# Questions at the Interface: A Nanobody Against RidA

The target is the enamine deaminase RidA from Actinomycetes.

Target sequence: MTSTGERRFEVFGFDVPWEHAVGYSQGLRTGDLVKVSGQLSHDLDGNVLHAGNFPAQLEATLGNLDRVLSNFGAHRSDVVEVNVYIVDLRANFDAAVAGLKWYFDDHRPTNTTVGVTALAFPQQLVEVAATAILPTQP

Starting nanobody sequence: EVQLVESGGGLVQTGGSLRLSCTASGSDFNFFGMGWYRQVPGTQYELVAGIGSFGRTKYEDSVKGRFTISRDNAKNTLYLQMNSLKPEDTGMYYCAGQDYDADGKSWGQGTQVTVSS

The predicted pose of the binder on its target:
């Protein structure tokens, strides 16, 4: 079997409507590397939750991050980089810090957190993307 | 700082159950999320279970399926239902809440859980 003879990437999706409309995967694995697309506060039916409530949106967003990580056998402690995008960062910074500290606990991935004018949905206040490296077994 | 008070610890035989409680004094919990941590003497604290203010939970692998974290907002109380206890579960159990301020966690004083062989 050559490296080009099998599918190089294992992919994952929630089967929410925008995955097909936009044309992307929620997560992708190649070897030890797991890439997680920016997550948001949607339920399993694809409804964006918690309009106007940043802490609730962040909690739901991190829950969806866990779902994608878990599909590939990754844990939050395997995350090496997190990218956080926040509408109205000045108002929401302390809540973002609190949520990320709660989620990662003693684990400290690299982090880029920035304010943005808008995200994909009008009610969306936060988006979190991640990169994880799975442990290598001897 | 909010005072967190744990209760429900004690001595129990292998296979037994305990329910830990953690209550905040004077007001609703004002944390992003909360959790239970344990420390075996001579070791670092480890997260046992966590719950976000909006209901999402997380568990250490060794307790998954045996322990259940829950929160009763009407009573300002966090619970840890601990079933099928093992001697390895012995330790001091602490309730903690993740503050919205950049000051870190608020911790309780702890409750001892001892699981005999």
């Amino acid at each position: 079997m050559t490296s080009t003879g099998e599918r190089r990437f294992e992919v994952f999706g929630f089967d929410v409507p925008w995955e097909h409309a936009v044309g992307y995967s929620q997560g992708l694995r190649t070897g030890d590397l797991v890439k997680v697309s920016g997550q948001l506060s949607h339920d399993l039916d694809g409804n964006v939750l918690h309009a106007g409530n940043f802490p609730a949106q962040l909690e739901a967003t991190l829950g969806n991050l866990d779902r994608v990580l878990s599909n590939f056998g990754a844990h939050r402690s395997d995350v090496v980089e997190v990218n956080v995008y926040i509408v109205d960062l000045r108002a929401n910074f302390d809540a973002a810090v609190a949520g990320l500290k709660w989620y990662f606990d003693d684990h400290r991935p690299t982090n880029t957190t920035v304010g943005v004018t808008a995200l994909a949905f009008p009610q969306q206040l936060v988006e979190v993307a991640a990169t994880a490296i799975l442990p290598t077994q001897p | 700082e909010v005072q967190l008070v744990e209760s429900g610890g004690g001595l129990v035989q292998t296979g037994g159950s305990l329910r830990l409680s953690c209550t905040a004094s004077g007001s609703d919990f004002n944390f992003f999320g909360m959790g239970w941590y344990r420390q075996v003497p001579g070791t670092q604290y480890e997260l046992v279970a966590g719950i976000g203010s909006f209901g999402r939970t997380k568990y250490e692998d060794s307790v998954k399926g045996r322990f259940t974290i829950s929160r009763d907002n009407a009573k300002n109380t966090l619970y840890l239902q601990m079933n099928s206890l093992k001697p390895e579960d012995t330790g001091m159990y602490y309730c903690a809440g993740q503050d919205y301020d950049a000051d870190g966690k608020s911790w309780g004083q702890g409750t001892q859980v001892t699981v005999s062989s």

Every structure and every outcome below is the output of a computer model, and none has been tested at the bench. Residues are numbered sequentially along each chain, not by an antibody scheme.

## The CDR3 patch at Ala95 and Ala98

What happens if the nanobody's Tyr100, in CDR3, becomes threonine: Tyr100→Thr? The mutant is predicted to bind far worse, and the starting design remains the incumbent. Tyr100 lies against the target's Ala95 and Ala98. With Thr100 the model no longer settles on a trustworthy placement, so there are no new contacts to read. A likely reason is size: threonine offers much less surface to this nonpolar patch.

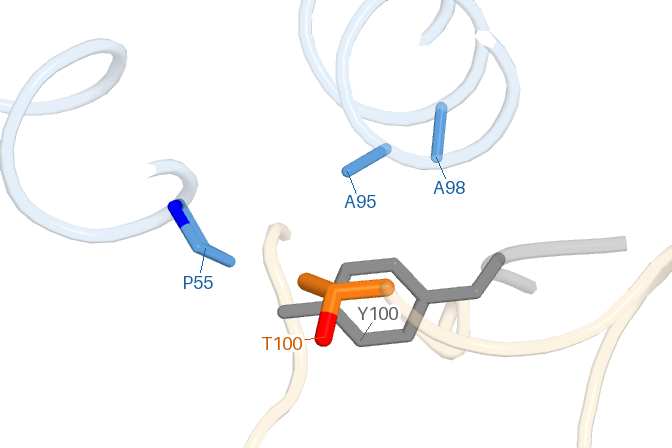
Tyr100→Thr, with the old side chain gray, the new one orange and the target's Pro55, Ala95 and Ala98 blue. Dashes in these pictures mark polar contacts in a single prediction; only those that persist from model to model count as bonds in the text.

Would a nonpolar side chain do better there, if two CDR2 edits come with it: Gly52→Asn, Lys58→Asp and Tyr100→Leu? Predicted affinity falls heavily, and the incumbent stays. Gly52 only grazes the target's Glu59 and Trp102, but the side chain of Lys58 hydrogen-bonds to the backbone of Trp102 and Tyr103. A short acidic aspartate probably cannot replace that long basic reach. Still, the three edits arrive together and the pose is lost, so none can be singled out for blame.

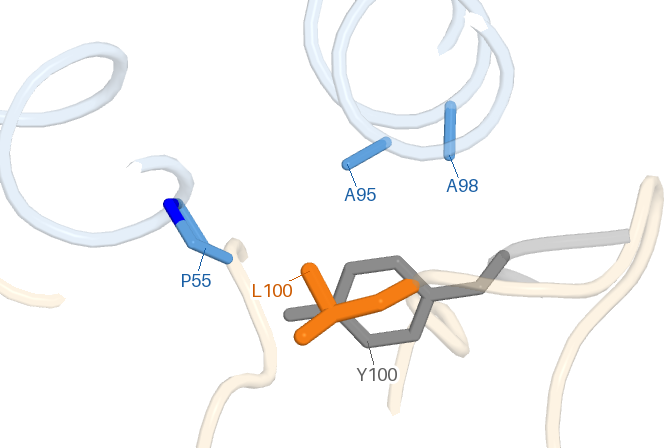
Tyr100→Leu beside the target's Pro55, Ala95 and Ala98.

## The tip of CDR2, around Glu59

What if the CDR2 tip is rebuilt with Ser53→Tyr and Phe54→Ile, while CDR3 takes Asp103→Ala? The modelled interface improves, and this mutant becomes the incumbent. Ser53 offered the target only a backbone hydrogen bond to Glu59; Tyr53 keeps that bond and also packs against Pro55 and Ala56. Ile54 keeps its own backbone bond to Glu59 and its contact with Ala56, giving up Pro55 but reaching Ala60. Residue 103 has no steady target contact before or after.

There are costs: Met34 loses a backbone hydrogen bond to Trp102, Gly55 loses one to Glu59, and Tyr37 no longer packs against Asp105. The broad aromatic surface of Tyr53 may account for part of the gain, but the edits are not separated.

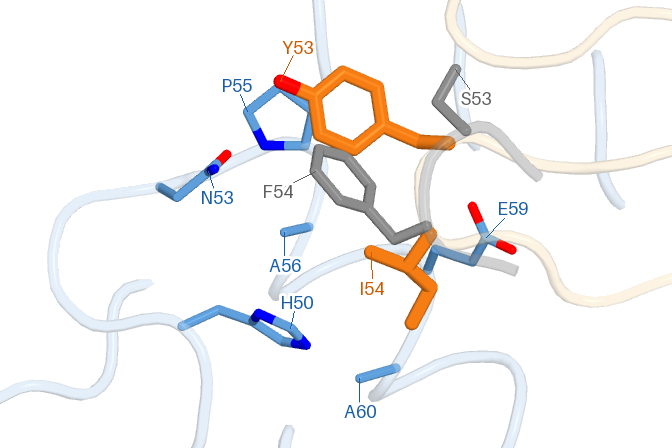
Phe54→Ile and Ser53→Tyr near the target's His50, Asn53, Pro55, Ala56, Glu59 and Ala60.

Can the tyrosine move two places along the loop, with Tyr53→Asn, Gly55→Tyr and Lys58→Ala made together? This mutant is predicted to bind far worse, so the incumbent holds. Before the edits, Tyr53 covers Pro55 and Ala56, Gly55 lightly touches Glu59, and Lys58 packs on Trp102 while its side chain hydrogen-bonds to that residue's backbone. Afterwards the model gives no dependable pose. Asparagine and alanine are both smaller than what they replace, which may cost contact surface, but the shares of the three edits remain unknown.

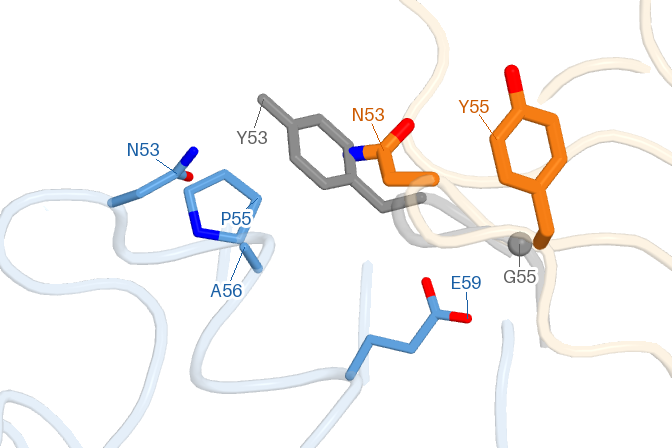
Tyr53→Asn and Gly55→Tyr, laid onto the earlier design's pose, near the target's Asn53, Pro55, Ala56 and Glu59.

## CDR1 and its CDR2 neighbours

Phe32, in CDR1, touches the target's Pro55, Leu58, Glu59, Ala98, Gly99 and Trp102. Is a smaller nonpolar side chain enough, as in Phe32→Leu? The model says no: predicted affinity falls sharply, and the incumbent is unchanged. Leucine is nonpolar too, so polarity is not the explanation. It lacks the aromatic ring, but with no reliable pose to compare, the contacts cannot show whether that matters.

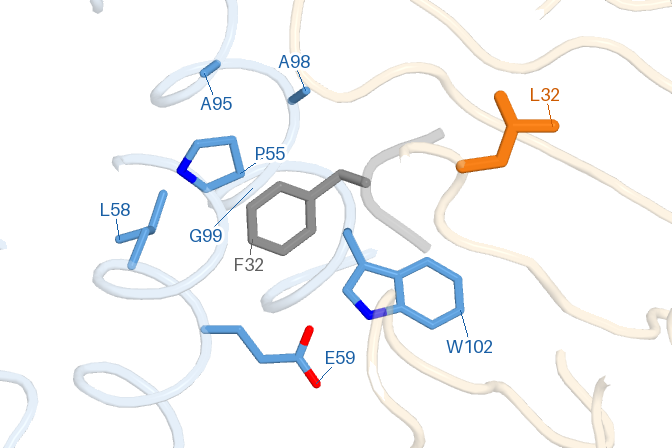
Phe32→Leu, laid onto the earlier design's pose, near the target's Pro55, Leu58, Glu59, Ala95, Ala98, Gly99 and Trp102.

What does a positive charge do at the same spot, with Phe32→Arg? It is predicted to diminish binding severely, and the incumbent survives. Glu59 is close enough to suggest a possible partner for arginine, yet no confident arrangement emerges. One inference is that a charged group is poorly suited to surroundings that include Pro55, Leu58 and Ala98.

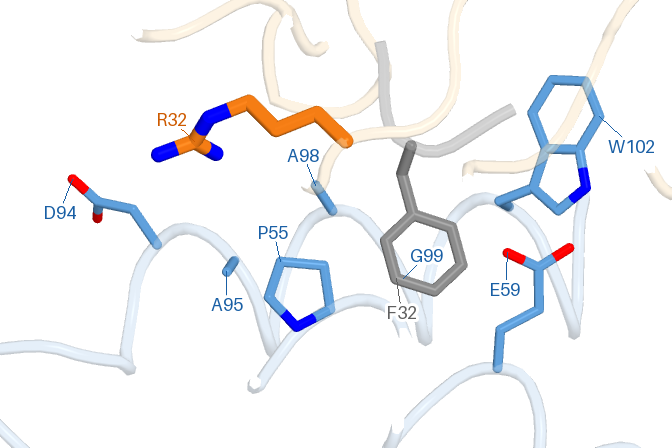
Phe32→Arg near the target's Pro55, Glu59, Asp94, Ala95, Ala98, Gly99 and Trp102.

Now the CDR2 tip again: does the ring that began at position 54 still suit it, with Ile54→Phe? There is a large predicted loss, and the incumbent keeps isoleucine. Ile54 packs on Ala56, Glu59 and Ala60 and makes a backbone hydrogen bond to Glu59; the phenylalanine version has no trusted pose. The starting design carried Phe54 beside a small Ser53, whereas its neighbour is now Tyr53. Two bulky rings side by side may crowd each other, though the contacts cannot confirm it.

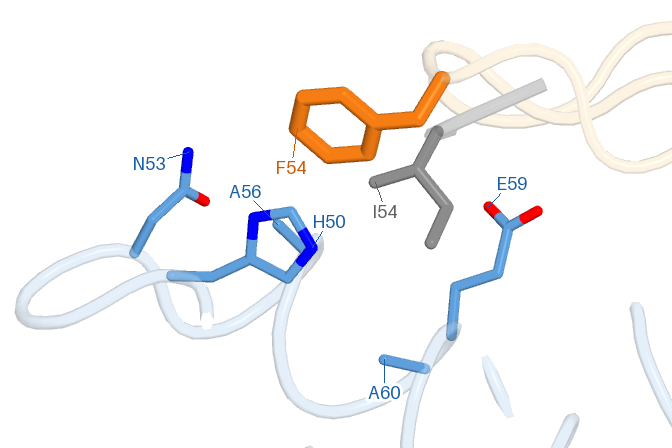
Ile54→Phe, laid onto the earlier design's pose, near the target's His50, Asn53, Ala56, Glu59 and Ala60.

Could a large aromatic side chain fill the space at a CDR2 glycine, with Gly52→Trp? The modelled interface deteriorates badly, and the edit is not carried forward. Gly52 has only slight contact with Glu59 and Trp102, so little direct contact was at stake. Bulk is the probable problem: tryptophan is far larger than glycine, and the loop already sits close to the target here.

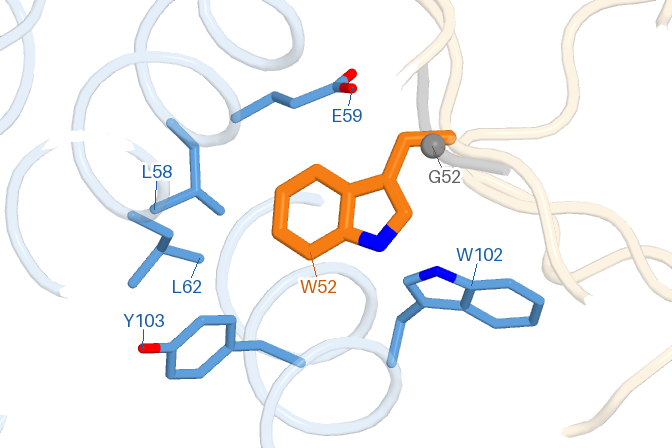
Gly52→Trp near the target's Leu58, Glu59, Leu62, Trp102 and Tyr103.

If leucine does not serve in CDR1, does a longer, more flexible nonpolar chain, Phe32→Met? Again the mutant is predicted to bind far worse, and Phe32 remains in the incumbent. Methionine can be buried comfortably in many proteins, so its chemistry alone does not predict so large a fall. The old contacts around Trp102 and Leu58 are known, the new ones are not, and the cause stays open.

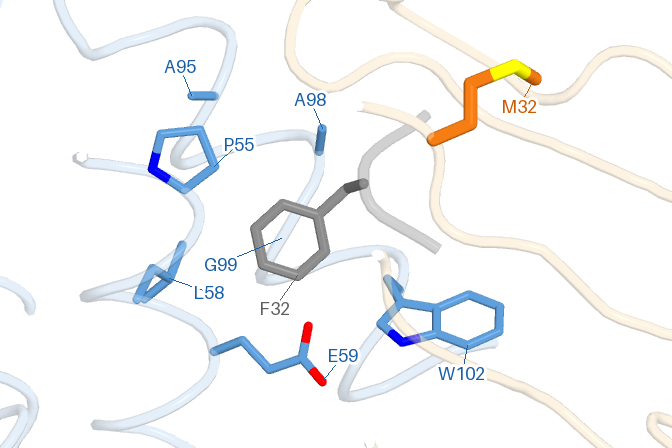
Phe32→Met, laid onto the earlier design's pose, near the target's Pro55, Leu58, Glu59, Ala95, Ala98, Gly99 and Trp102.

## Loop glycines and the Glu59 edge

What if a CDR3 glycine is replaced by proline, Gly104→Pro? Predicted affinity drops a long way, and the incumbent stands. Gly104 makes only a glancing contact with the target's Lys101, so lost contact explains little. Proline is bulkier and stiffer, and it may disturb the shape of CDR3.

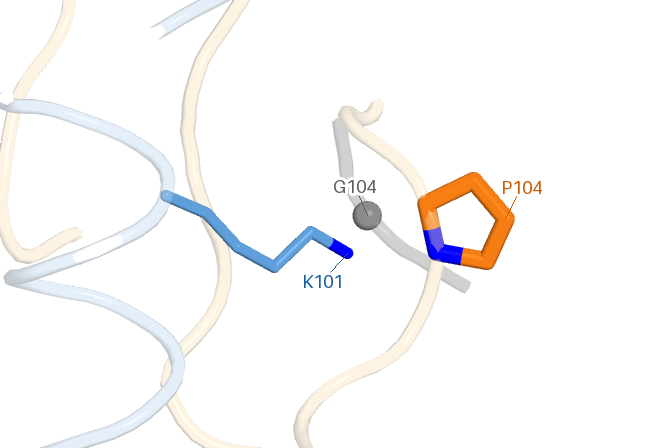
Gly104→Pro near the target's Lys101.

Can position 54 accept some polarity, with Ile54→Thr? Predicted binding is about the same, so the incumbent is retained. Thr54 keeps the backbone hydrogen bond to Glu59 and the packing on Ala56. It no longer packs on Glu59 or Ala60, but its side chain gains a hydrogen bond to Glu59. Nearby, Arg56 loses its backbone bond to Glu59 and its packing on Gly63. The new polar contact may roughly offset the nonpolar contact given up.

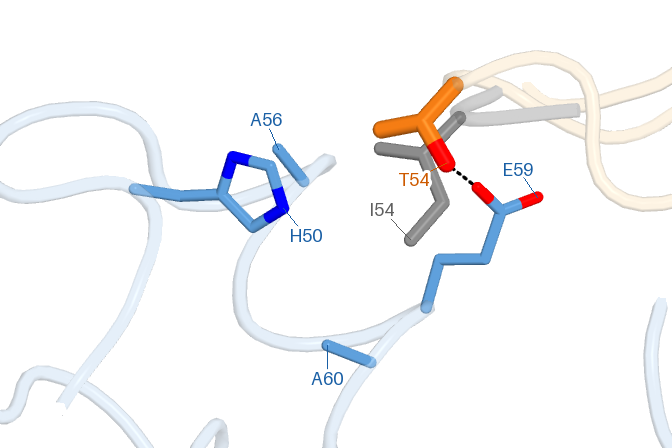
Ile54→Thr near the target's His50, Ala56, Glu59 and Ala60.

What follows from combining Arg56→Lys, Tyr100→Leu and Gly104→Pro? A large predicted loss, and no change of incumbent. Arg56 packs on Glu59 and Gly63 and makes a backbone hydrogen bond to Glu59, while sitting near the like-charged Arg67. Lysine would keep the positive charge. Since Gly104→Pro alone brings a similar collapse, it may be enough to explain this one, leaving the other two edits unjudged.

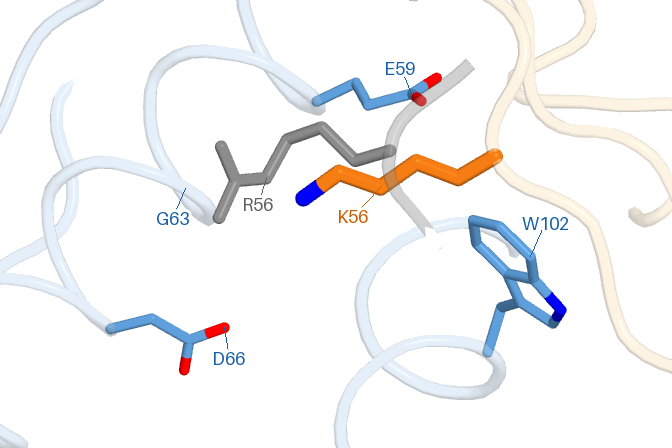
Arg56→Lys near the target's Glu59, Gly63, Asp66 and Trp102.

Is there room for a tyrosine at the base of CDR2, with Gly50→Tyr? Apparently not: it is predicted to diminish binding greatly, and the incumbent keeps its glycine. Gly50 just brushes Trp102, and no believable pose replaces that arrangement. Crowding by the much larger side chain is the simplest inference.

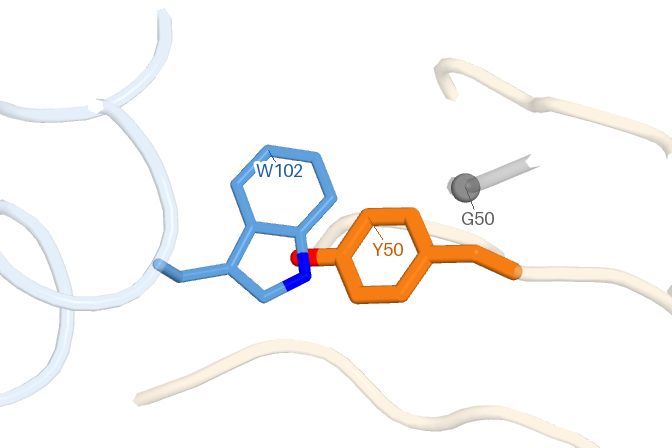
Gly50→Tyr near the target's Trp102.

## The Arg76 edge and the CDR3 patch

Lys58 lies near the target's Arg76, a pairing of like charges. What if the charge stays but its shape changes, with Lys58→Arg? The mutant is predicted to bind better and becomes the incumbent. The lysine side chain packs on Trp102 and hydrogen-bonds to that residue's backbone. Arginine's side chain bonds to the backbone of both Trp102 and Tyr103 and packs on Arg76, though the packing on Trp102 drops out. Its larger, hydrogen-bonding head group may outweigh the repulsion that remains.

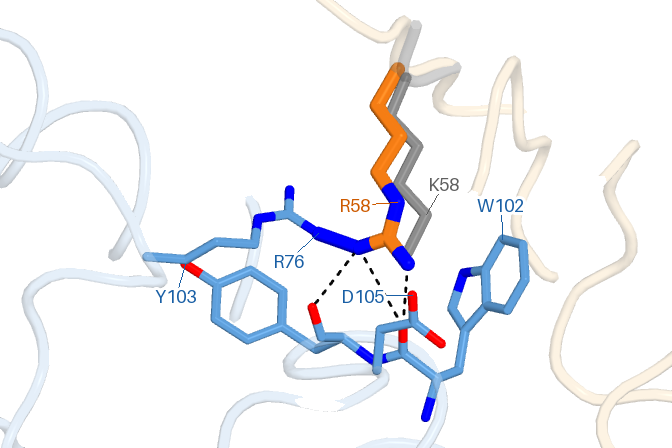
Lys58→Arg near the target's Arg76, Trp102, Tyr103 and Asp105.

How does Tyr100→Leu fare on its own? It brings a predicted gain, and the incumbent changes again. Leu100 packs on Pro55 and Ala95, where Tyr100 packed on Ala95 and Ala98. Ala103 gains a backbone hydrogen bond to Lys101, while Tyr37 loses its hydrogen bond to Asp105 and Gln98 its packing on Lys101. Leucine's wholly nonpolar side chain plausibly suits the proline and alanine surface. Its earlier appearances came with other edits, so they do not contradict this.

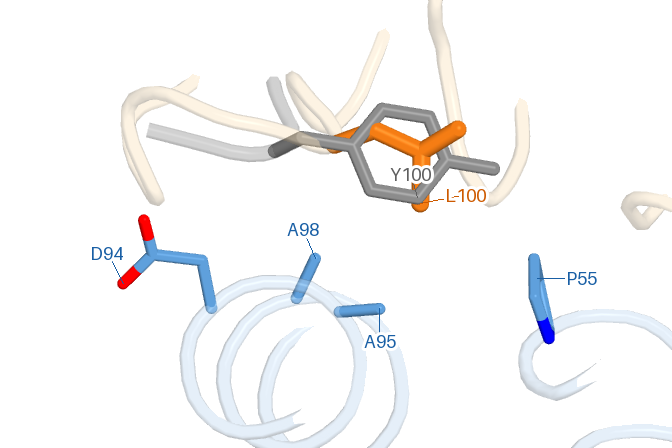
Tyr100→Leu near the target's Pro55, Asp94, Ala95 and Ala98.

What if Phe32 is cut back almost to nothing, with Phe32→Ala? Predicted affinity is essentially unchanged, and the incumbent keeps phenylalanine. Ala32 touches only Ala98, although Gly55 regains a backbone hydrogen bond to Glu59. So much contact vanishes at so little predicted cost that the contacts do not explain the result.

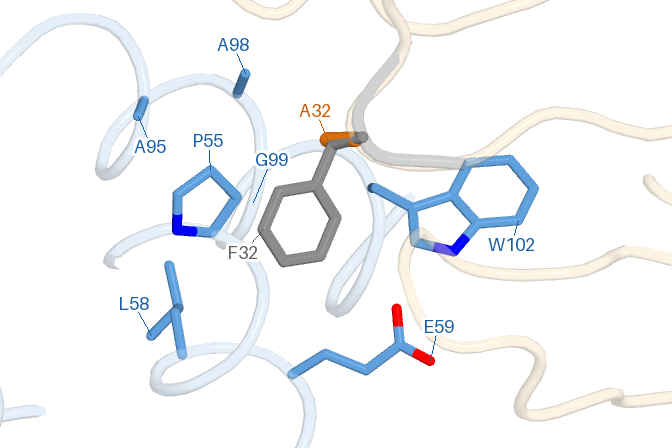
Phe32→Ala near the target's Pro55, Leu58, Glu59, Ala95, Ala98, Gly99 and Trp102.

The overall best is therefore the incumbent with Tyr53, Ile54, Arg58, Leu100 and Ala103, predicted to bind far better than the starting design.

Final nanobody sequence: EVQLVESGGGLVQTGGSLRLSCTASGSDFNFFGMGWYRQVPGTQYELVAGIGYIGRTRYEDSVKGRFTISRDNAKNTLYLQMNSLKPEDTGMYYCAGQDLDAAGKSWGQGTQVTVSS

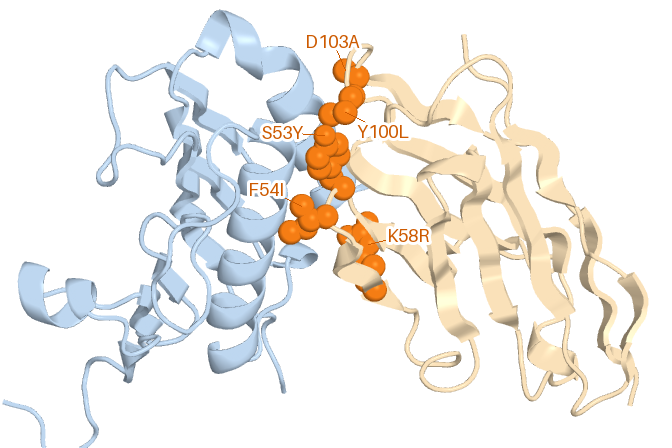
The whole final complex, with the target pale blue, the nanobody pale orange, and the side chains that differ from the start as orange spheres.

## What this target wants from a binder

The predictions favor a CDR2 tip that lies along Pro55, Ala56, Glu59 and Ala60. Tyrosine at 53 combines aromatic surface with a backbone bond to Glu59, although its benefit was never isolated. Position 54 suits isoleucine, tolerates threonine, and disfavors phenylalanine beside Tyr53.

At 58, a long basic side chain that reaches the backbone of Trp102 and Tyr103 is favored, arginine over lysine; aspartate and alanine appeared only in failing combinations. At 100, leucine suits Pro55 and Ala95, while threonine fared badly in the starting design. Lys105 keeps a salt bridge with Asp105, a sensible contact to preserve, though it was never varied.

Position 32 calls for caution. Phenylalanine has the broadest contact, and leucine, methionine and arginine all fared far worse, yet alanine, tried in a later incumbent, made little difference. An aromatic ring there is a reasonable choice, not a proven need. Finally, the predictions advise against bulk at Gly50 and Gly52 and proline at Gly104: residues that hardly touch the target can still matter greatly to the modelled fit.